The target is a PAAR domain-containing protein from Betaproteobacteria, possibly just one domain of it: MAQRPVIRKGDTTSHGGVVVTGDETVVIFGQPMARVGDQVTCPRCNGTHVIVEGIETTGSDRKTALEGMKTSCGATLIASQRFYQLG

The starting binder is a 126-residue nanobody: QVQLVESGGGLVQAGGSLRLSCAASGNISGINNMGWYRQTPGSQRELVATINLTKGPYAGNTNYVDSVKGRFTISGDNAKNTVYLQMSSLKPEDTAVYYCNLIDINSLYHSLYNYWGQGTQVTVSS

Predicted structure:
Amino acid sequence: MAQRPVIRKGDTTSHGGVVVTGDETVVIFGQPMARVGDQVTCPRCNGTHVIVEGIETTGSDRKTALEGMKTSCGATLIASQRFYQLG
Amino acid sequence: QVQLVESGGGLVQAGGSLRLSCAASGNISGINNMGWYRQTPGSQRELVATINLTKGPYAGNTNYVDSVKGRFTISGDNAKNTVYLQMSSLKPEDTAVYYCNLIDINSLYHSLYNYWGQGTQVTVSS
Repeated sequence: MAQRPVIRKGDTTSHGGVVVTGDETVVIFGQPMARVGDQVTCPRCNGTHVIVEGIETTGSDRKTALEGMKTSCGATLIASQRFYQLG
Repeated sequence: QVQLVESGGGLVQAGGSLRLSCAASGNISGINNMGWYRQTPGSQRELVATINLTKGPYAGNTNYVDSVKGRFTISGDNAKNTVYLQMSSLKPEDTAVYYCNLIDINSLYHSLYNYWGQGTQVTVSS
């Protein structure tokens, strides 16, 4: 399976949105890691949106969001770092 | 299993300095990101500083919370799996339990572990 970068707070979406929450105890290069249920903004779609796709990882209770995964409005997540990958 | 052992805490007068150390041992698939957090009673654990010890384009990259910039320096010794926090110009508000942190991400096994030390007390007297 293809490896994909981990998404963090501050990363963008294909709709021009921004991930605005994350796990403050899992900080990767200065930004919290994003998970299913974390909040995203969307300038294209009204209202508040969340990350809805993720993968299960051993050692974590919440699914980890990766590049290309979707938000509730159908946007795809875009990673700003490419070193930490899962898949 | 990874173990983190902090040392270097103690009592110091305001304006003084301390150096914290954290040694990581055990089966580490590559130390990707280590750091220090601190906590006072009744508050959430707060990020202080992080450093990337893994080879690659982010090696040596550091991040600090604004309240410690210019006063604290995080550094690492990748050969010893050890990170240091040099604390200078200490203030009473720096009083806290300081926790060492290591985040180990292993893409082969699809694992993400967040390891913590037991904490070391830093007390800054006025």

Numbering runs sequentially along each chain and follows no antibody scheme. All structures and outcomes here are computed, so each verdict reflects a predicted complex and none comes from an experiment.

The site is made of target loops. The nanobody's CDR1 and CDR2 face an aromatic patch of target Phe29, Phe83 and Tyr84. CDR3 spans target Thr25 and Val26, the loop around target Thr58, and the target's C-terminal Leu86 and Gly87. Each design is made from the best one so far, called the parent, and compared with it. Mutations are always in the binder, and I label target residues as such.

The first design, with leucine in place of Ile103, will presumably bind more strongly than the starting nanobody, going by the prediction. Both side chains rest against target Val26 from CDR3. Leucine may fit that nonpolar spot better because it branches farther from the backbone, though the contacts don't reveal a difference. This becomes the parent.

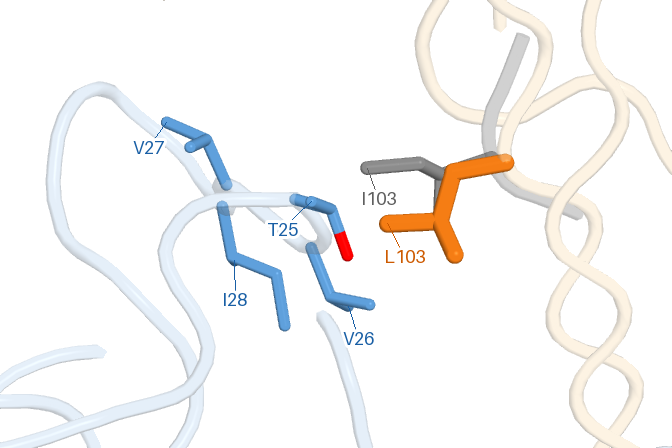
Leucine in place of Ile103 near target Val26 and Val27, with the old side chain gray, the new one orange and target residues blue. Each close-up shows one of several predicted models, with close polar atoms joined by dashes; the description keeps to bonds found in a majority of the models.

With glycine in place of Ser107 and arginine in place of Leu112, predicted binding goes down sharply. In the parent, Ser107 only grazes the target, while Leu112 lies against target Met33 and shares a backbone hydrogen bond with target Thr58. The variant cannot be placed reliably. A charge beside methionine or a floppier CDR3 could be responsible, and neither mutation is kept.

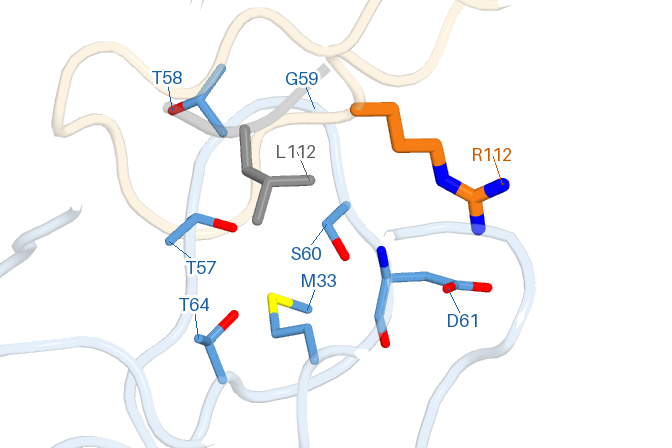
Arginine in place of Leu112, overlaid on the parent's pose near target Met33 and Thr58.

Glycine in place of Ser111 is expected to weaken binding. Serine sits against target Thr58, between two residues whose backbones bond to that same threonine. With glycine the binding mode is uncertain, plausibly because this stretch loses both a side chain and some stiffness. Ser111 stays.

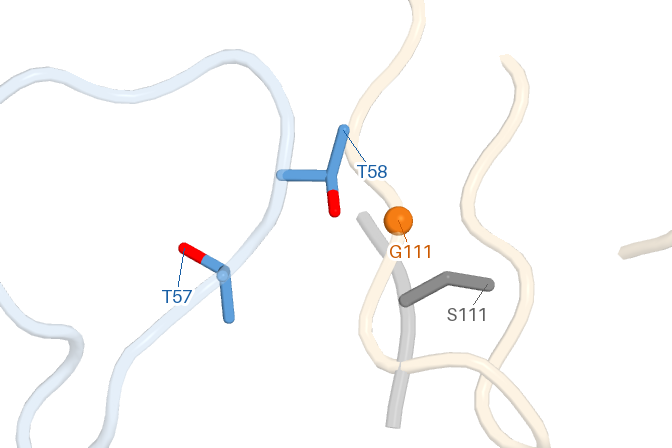
Glycine in place of Ser111, beside target Thr57 and Thr58.

Next are tyrosine in place of His110 and threonine in place of Ser111, modelled as probably looser than the parent. His110 makes a backbone bond with target Thr58 and touches target Gly87, and Ser111 also meets target Thr58. The added bulk may crowd this segment, but there is no dependable pose to check, and the pair is dropped.

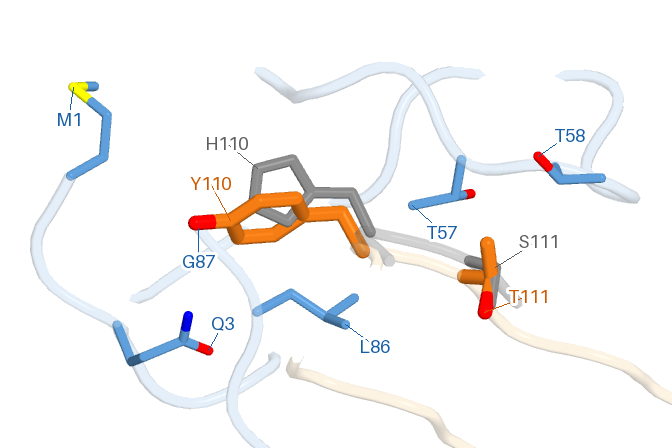
Tyrosine in place of His110 and threonine in place of Ser111, near target Thr58, Leu86 and Gly87.

The design with histidine in place of Asn52 and threonine in place of Leu112 is predicted to bind more weakly than the parent. Asn52 in CDR2 only brushes the aromatic patch, whereas Leu112 contacts target Met33, which a shorter, more polar threonine might cover poorly. The new pose is unresolved and either mutation could be at fault, so the parent stands.

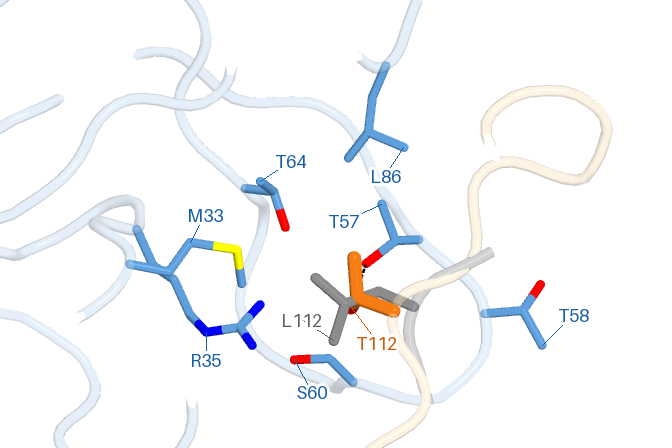
Threonine in place of Leu112, with target Met33, Arg35 and Thr58.

For phenylalanine in place of Ile105 and arginine in place of Tyr113, computed binding stays about put. Phe105 keeps isoleucine's contacts with target Tyr84 and Leu86 and adds target Val6 and Gln85, while Leu112 picks up target Val26. Arg113, however, only skims target Thr58, where tyrosine lay against target Thr58 and Gly59. Gains and losses may cancel, and the parent is retained.

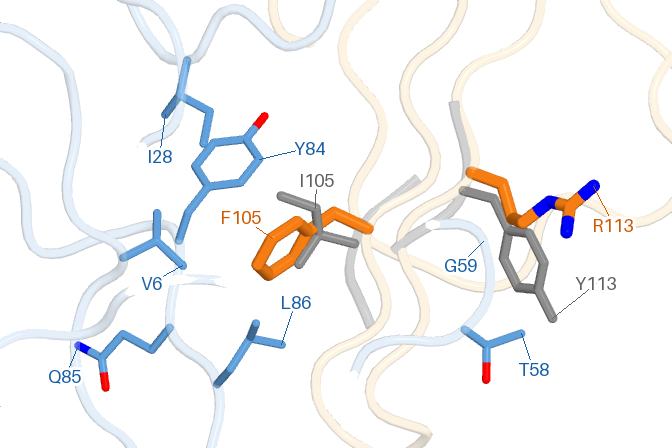
Phenylalanine in place of Ile105 and arginine in place of Tyr113, with target Val6, Thr58, Tyr84 and Leu86.

Leucine in place of Ile31, together with asparagine in place of His110, is expected to improve binding greatly. Ile31 in CDR1 has no consistent partner, but leucine reaches target Phe83 and Tyr84, whose rings suit a nonpolar side chain. Asn110 preserves the backbone bond with target Thr58 and the contact with target Gly87, and adds a hydrogen bond to that glycine's backbone. Either gain could matter, and both mutations enter the new parent.

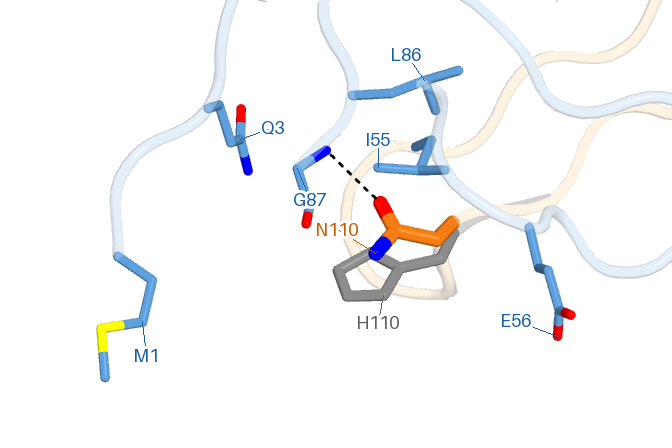
Asparagine in place of His110, near target Leu86 and Gly87.

Histidine in place of Asn110 plus aspartate in place of Asn114 comes out as probably far looser in the prediction. In the parent, Asn110 bonds to the backbone of target Gly87, and Asn114 to that of target Thr25. Aspartate's side chain cannot donate a hydrogen bond as an amide does, and histidine lacked the bond to target Gly87 earlier. Both links may suffer, though no trustworthy pose emerges. The asparagines stay.

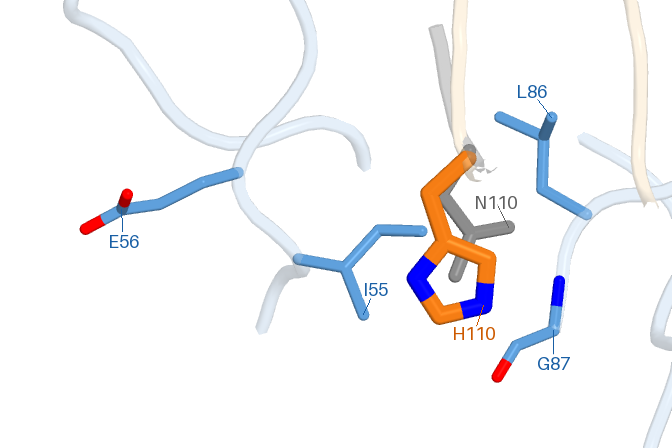
Histidine in place of Asn110, near target Glu56, Leu86 and Gly87.

With asparagine in place of Ser107 and glutamine in place of Leu112, the design is predicted to bind much more weakly. Ser107 hydrogen-bonds to target Gln3 in this parent, and Leu112 still meets target Met33. The variant has no well-defined placement. I suspect the polar amide is a poor partner for methionine, but disturbing Ser107 could also count. Both mutations are discarded.

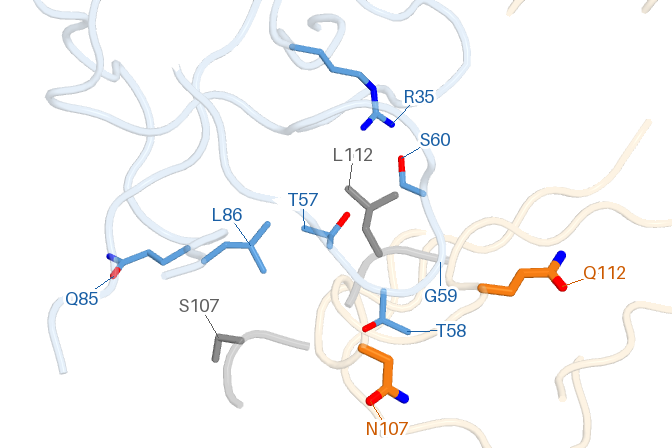
Glutamine in place of Leu112 and asparagine in place of Ser107, overlaid on the parent's pose near target Thr58, Gln85 and Leu86.

On phenylalanine in place of Pro57 and glutamate in place of Ile105: modelled binding falls steeply. Proline's contact with target Phe83 disappears, as do Thr54's contact with that ring and the hydrogen bond Asn52 makes to target Tyr84 in this parent. Glu105 still touches target Tyr84 and Leu86, but brings a charge to a largely nonpolar surface. A disturbed CDR2 and the cost of shielding that charge from water may both contribute. The parent is unchanged.

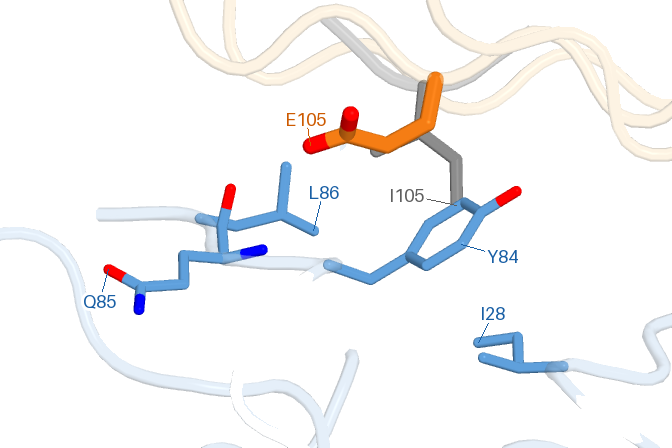
Glutamate in place of Ile105, with target Ile28, Tyr84 and Leu86.

Histidine in place of Asn52, again with glutamate in place of Ile105, is expected to weaken binding severely. Both original residues engage target Tyr84, one by hydrogen bonding and the other by nonpolar contact. The resulting complex is too uncertain to read and is set aside. Glutamate at 105 is now common to two large losses, which casts suspicion on it without isolating it.

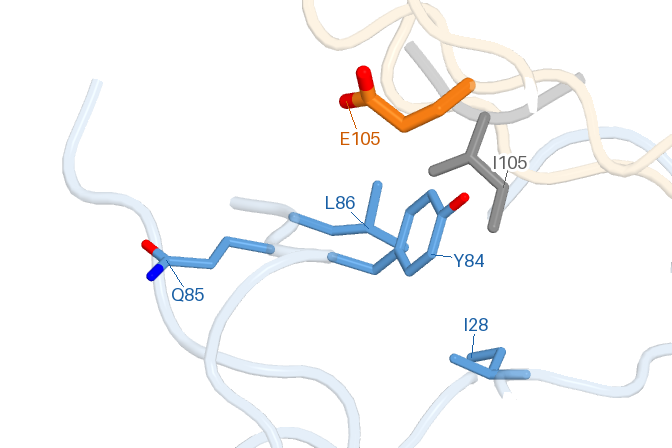
Glutamate in place of Ile105, beside target Tyr84, Gln85 and Leu86.

Consider valine in place of Thr54 with tryptophan in place of Ser111: probably much looser than the parent, as computed. The two positions keep their respective contacts with target Phe83 and Thr58. Elsewhere, framework Tyr37 gains a bond to the backbone of target Thr25, while Asn52 loses its bond to target Tyr84. That hints at a shifted fit, perhaps from the bulky indole, but hardly explains so large a drop. Neither mutation carries forward.

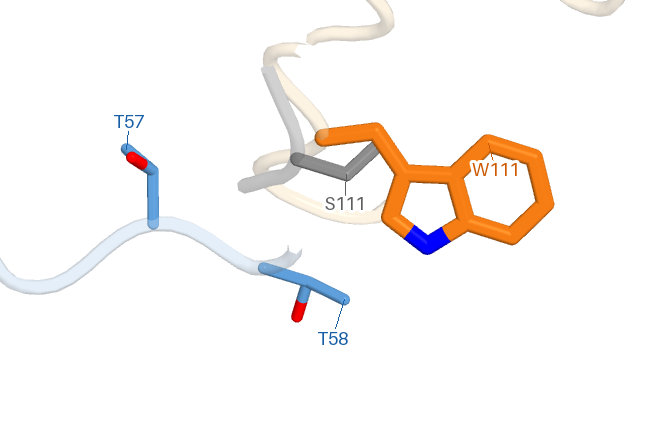
Tryptophan in place of Ser111, beside target Thr57 and Thr58.

The design with methionine in place of Pro57 and glutamine in place of Leu112 will presumably bind far more weakly, according to the model. It alters the residues touching target Phe83 and Met33, and no convincing arrangement is found. Losing proline's rigidity or leucine's nonpolar surface could explain this, so the parent remains.

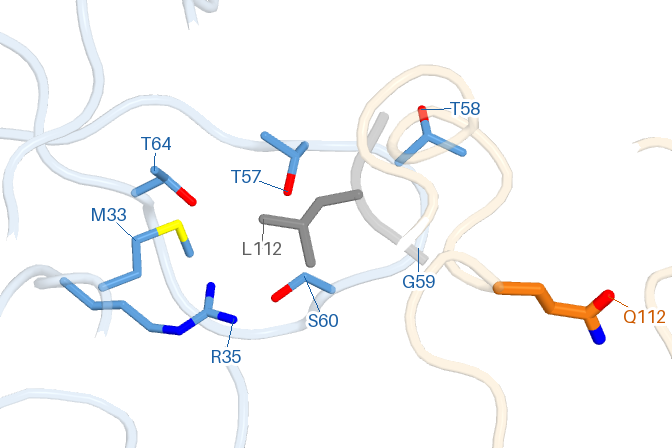
Glutamine in place of Leu112, overlaid on the parent's pose near target Met33, Arg35 and Thr58.

With glutamate in place of Asn52 and tyrosine in place of Leu108, predicted binding goes up substantially. Glu52 retains the hydrogen bond to target Tyr84 and also lies against target Phe29 and Tyr84, perhaps thanks to its extra methylene. Position 108 has no stable target contact before or after. The visible gain is at 52, although an indirect effect of Tyr108 on CDR3 remains possible. This design becomes the parent.

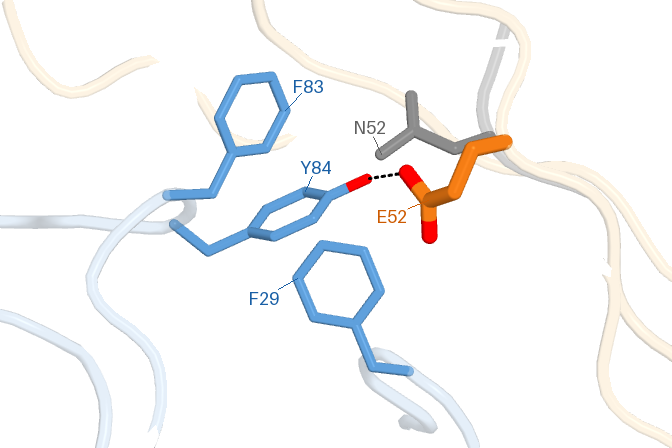
Glutamate in place of Asn52, among target Phe29, Phe83 and Tyr84.

Aspartate in place of Glu52 with histidine in place of Tyr113 is expected to weaken binding. Asp52 still touches target Phe29 and bonds to target Tyr84, but no longer nestles against that tyrosine. His113 keeps the contacts with target Thr58 and Gly59. Since the charge at 52 is unchanged, reach may be what matters, though the smaller ring at 113 could share the blame. The pair is not kept.

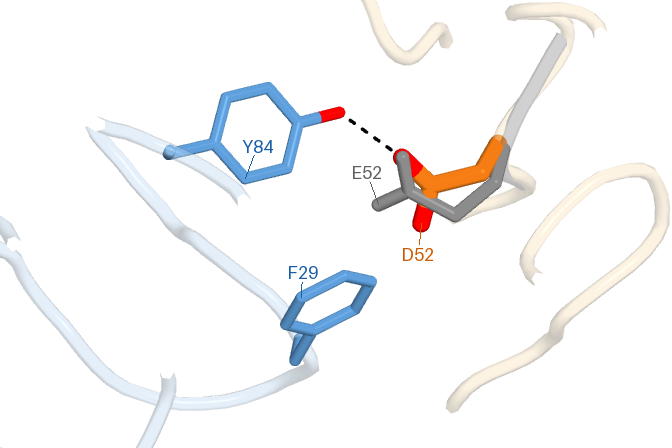
Aspartate in place of Glu52, with target Phe29 and Tyr84.

Phenylalanine in place of Ser111 and asparagine in place of Tyr113 give a design modelled as probably looser. Phe111 gives up serine's contact with target Thr58 and only grazes target Leu86. Asn113 trades tyrosine's contacts with target Thr58 and Gly59 for a hydrogen bond to that threonine, and Pro57 loses target Phe83. The new bond apparently does not repay the lost packing, and the parent holds.

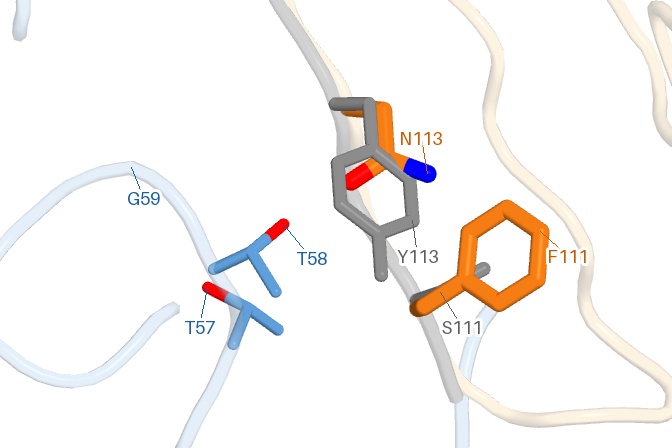
Phenylalanine in place of Ser111 and asparagine in place of Tyr113, near target Thr57, Thr58 and Gly59.

On glycine in place of Asn110: computed binding drops a long way. The hydrogen bonds from 110 to target Thr58 and Gly87 vanish, leaving only glancing contacts. Ser111 also loses target Thr58, Tyr113 loses target Gly59, and Leu112 exchanges its backbone-to-backbone bond for a different bond to target Thr58. This single mutation suggests that the side chain at 110 helps hold the whole segment in register. Asn110 stays.

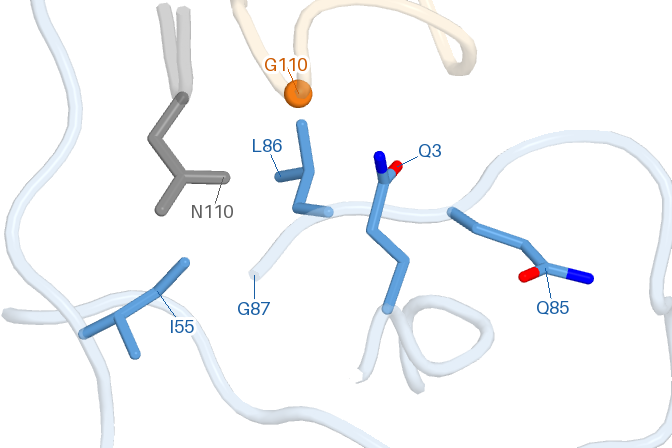
Glycine in place of Asn110, with target Gln3, Gln85, Leu86 and Gly87.

Valine in place of Ile105 is expected to leave binding about as it is. It touches target Tyr84 and Leu86 just as isoleucine does, so the extra carbon seems dispensable on this nonpolar surface. The parent keeps Ile105.

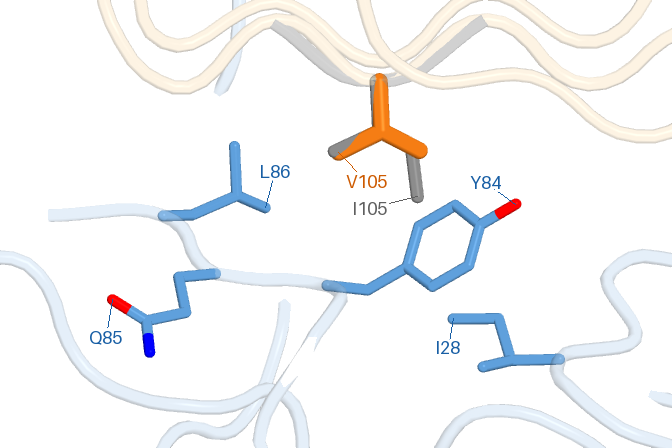
Valine in place of Ile105, near target Tyr84 and Leu86.

Glutamine in place of Leu31 with phenylalanine in place of Tyr113 is probably indistinguishable from the parent in predicted binding. Gln31 maintains contact with target Phe83 and Tyr84 and adds a bond to the backbone of target Phe83, while Pro57 loses touch with that residue. Phe113 still covers target Thr58 and Gly59, suggesting that tyrosine's hydroxyl contributes little. Neither mutation is adopted.

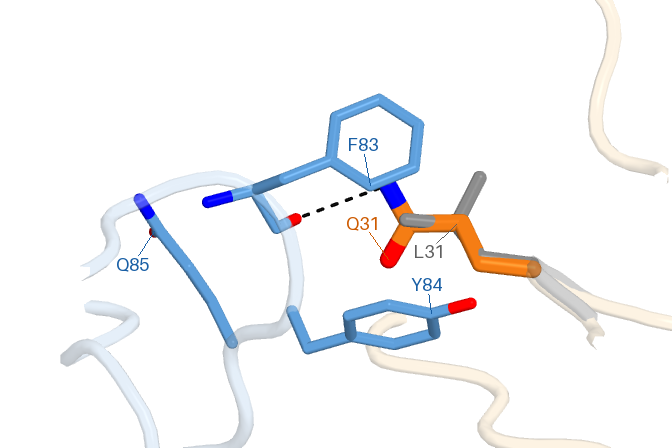
Glutamine in place of Leu31, beside target Phe83, Tyr84 and Gln85.

The best design overall carries Leu31, Glu52, Leu103, Tyr108 and Asn110. Its interface is modelled with confidence, and it is predicted to bind far better than the starting nanobody.

Its sequence is: QVQLVESGGGLVQAGGSLRLSCAASGNISGLNNMGWYRQTPGSQRELVATIELTKGPYAGNTNYVDSVKGRFTISGDNAKNTVYLQMSSLKPEDTAVYYCNLLDINSYYNSLYNYWGQGTQVTVSS

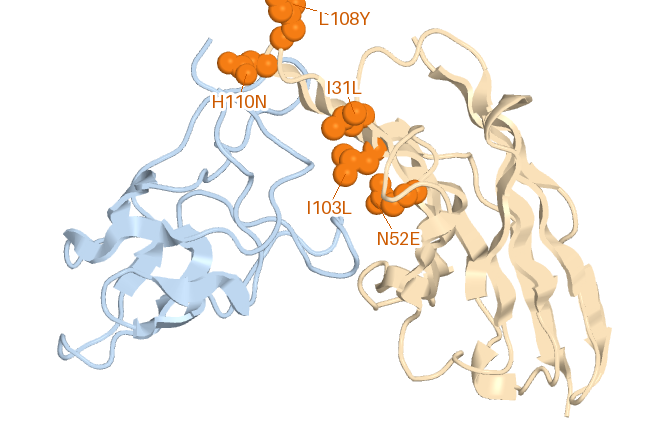
The whole final complex, with the target pale blue, the binder pale orange and side chains that differ from the start as orange spheres.

For this target, the predictions favor covering the aromatic patch while holding CDR3 against the target Thr58 loop. At the patch, that means a residue at 31 that reaches the rings, such as leucine, and glutamate at 52 to both touch and bond to target Tyr84, supported by Thr54, Pro57 and Tyr58. Nonpolar residues suit 103 and 105: leucine beats isoleucine beside target Val26, while isoleucine, valine and possibly phenylalanine serve at 105. Farther along CDR3, the favored set is asparagine at 110, a small serine at 111, leucine at 112, tyrosine or phenylalanine at 113, and asparagine at 114.

The clearest thing to avoid is glycine at 110 or 111, since each lowers predicted binding on its own. The predictions also disfavor larger residues at 111, polar or charged ones at 112, glutamate at 105, histidine at 52, aspartate at 114 and replacing Pro57, though those warnings rest on paired mutations and are less certain.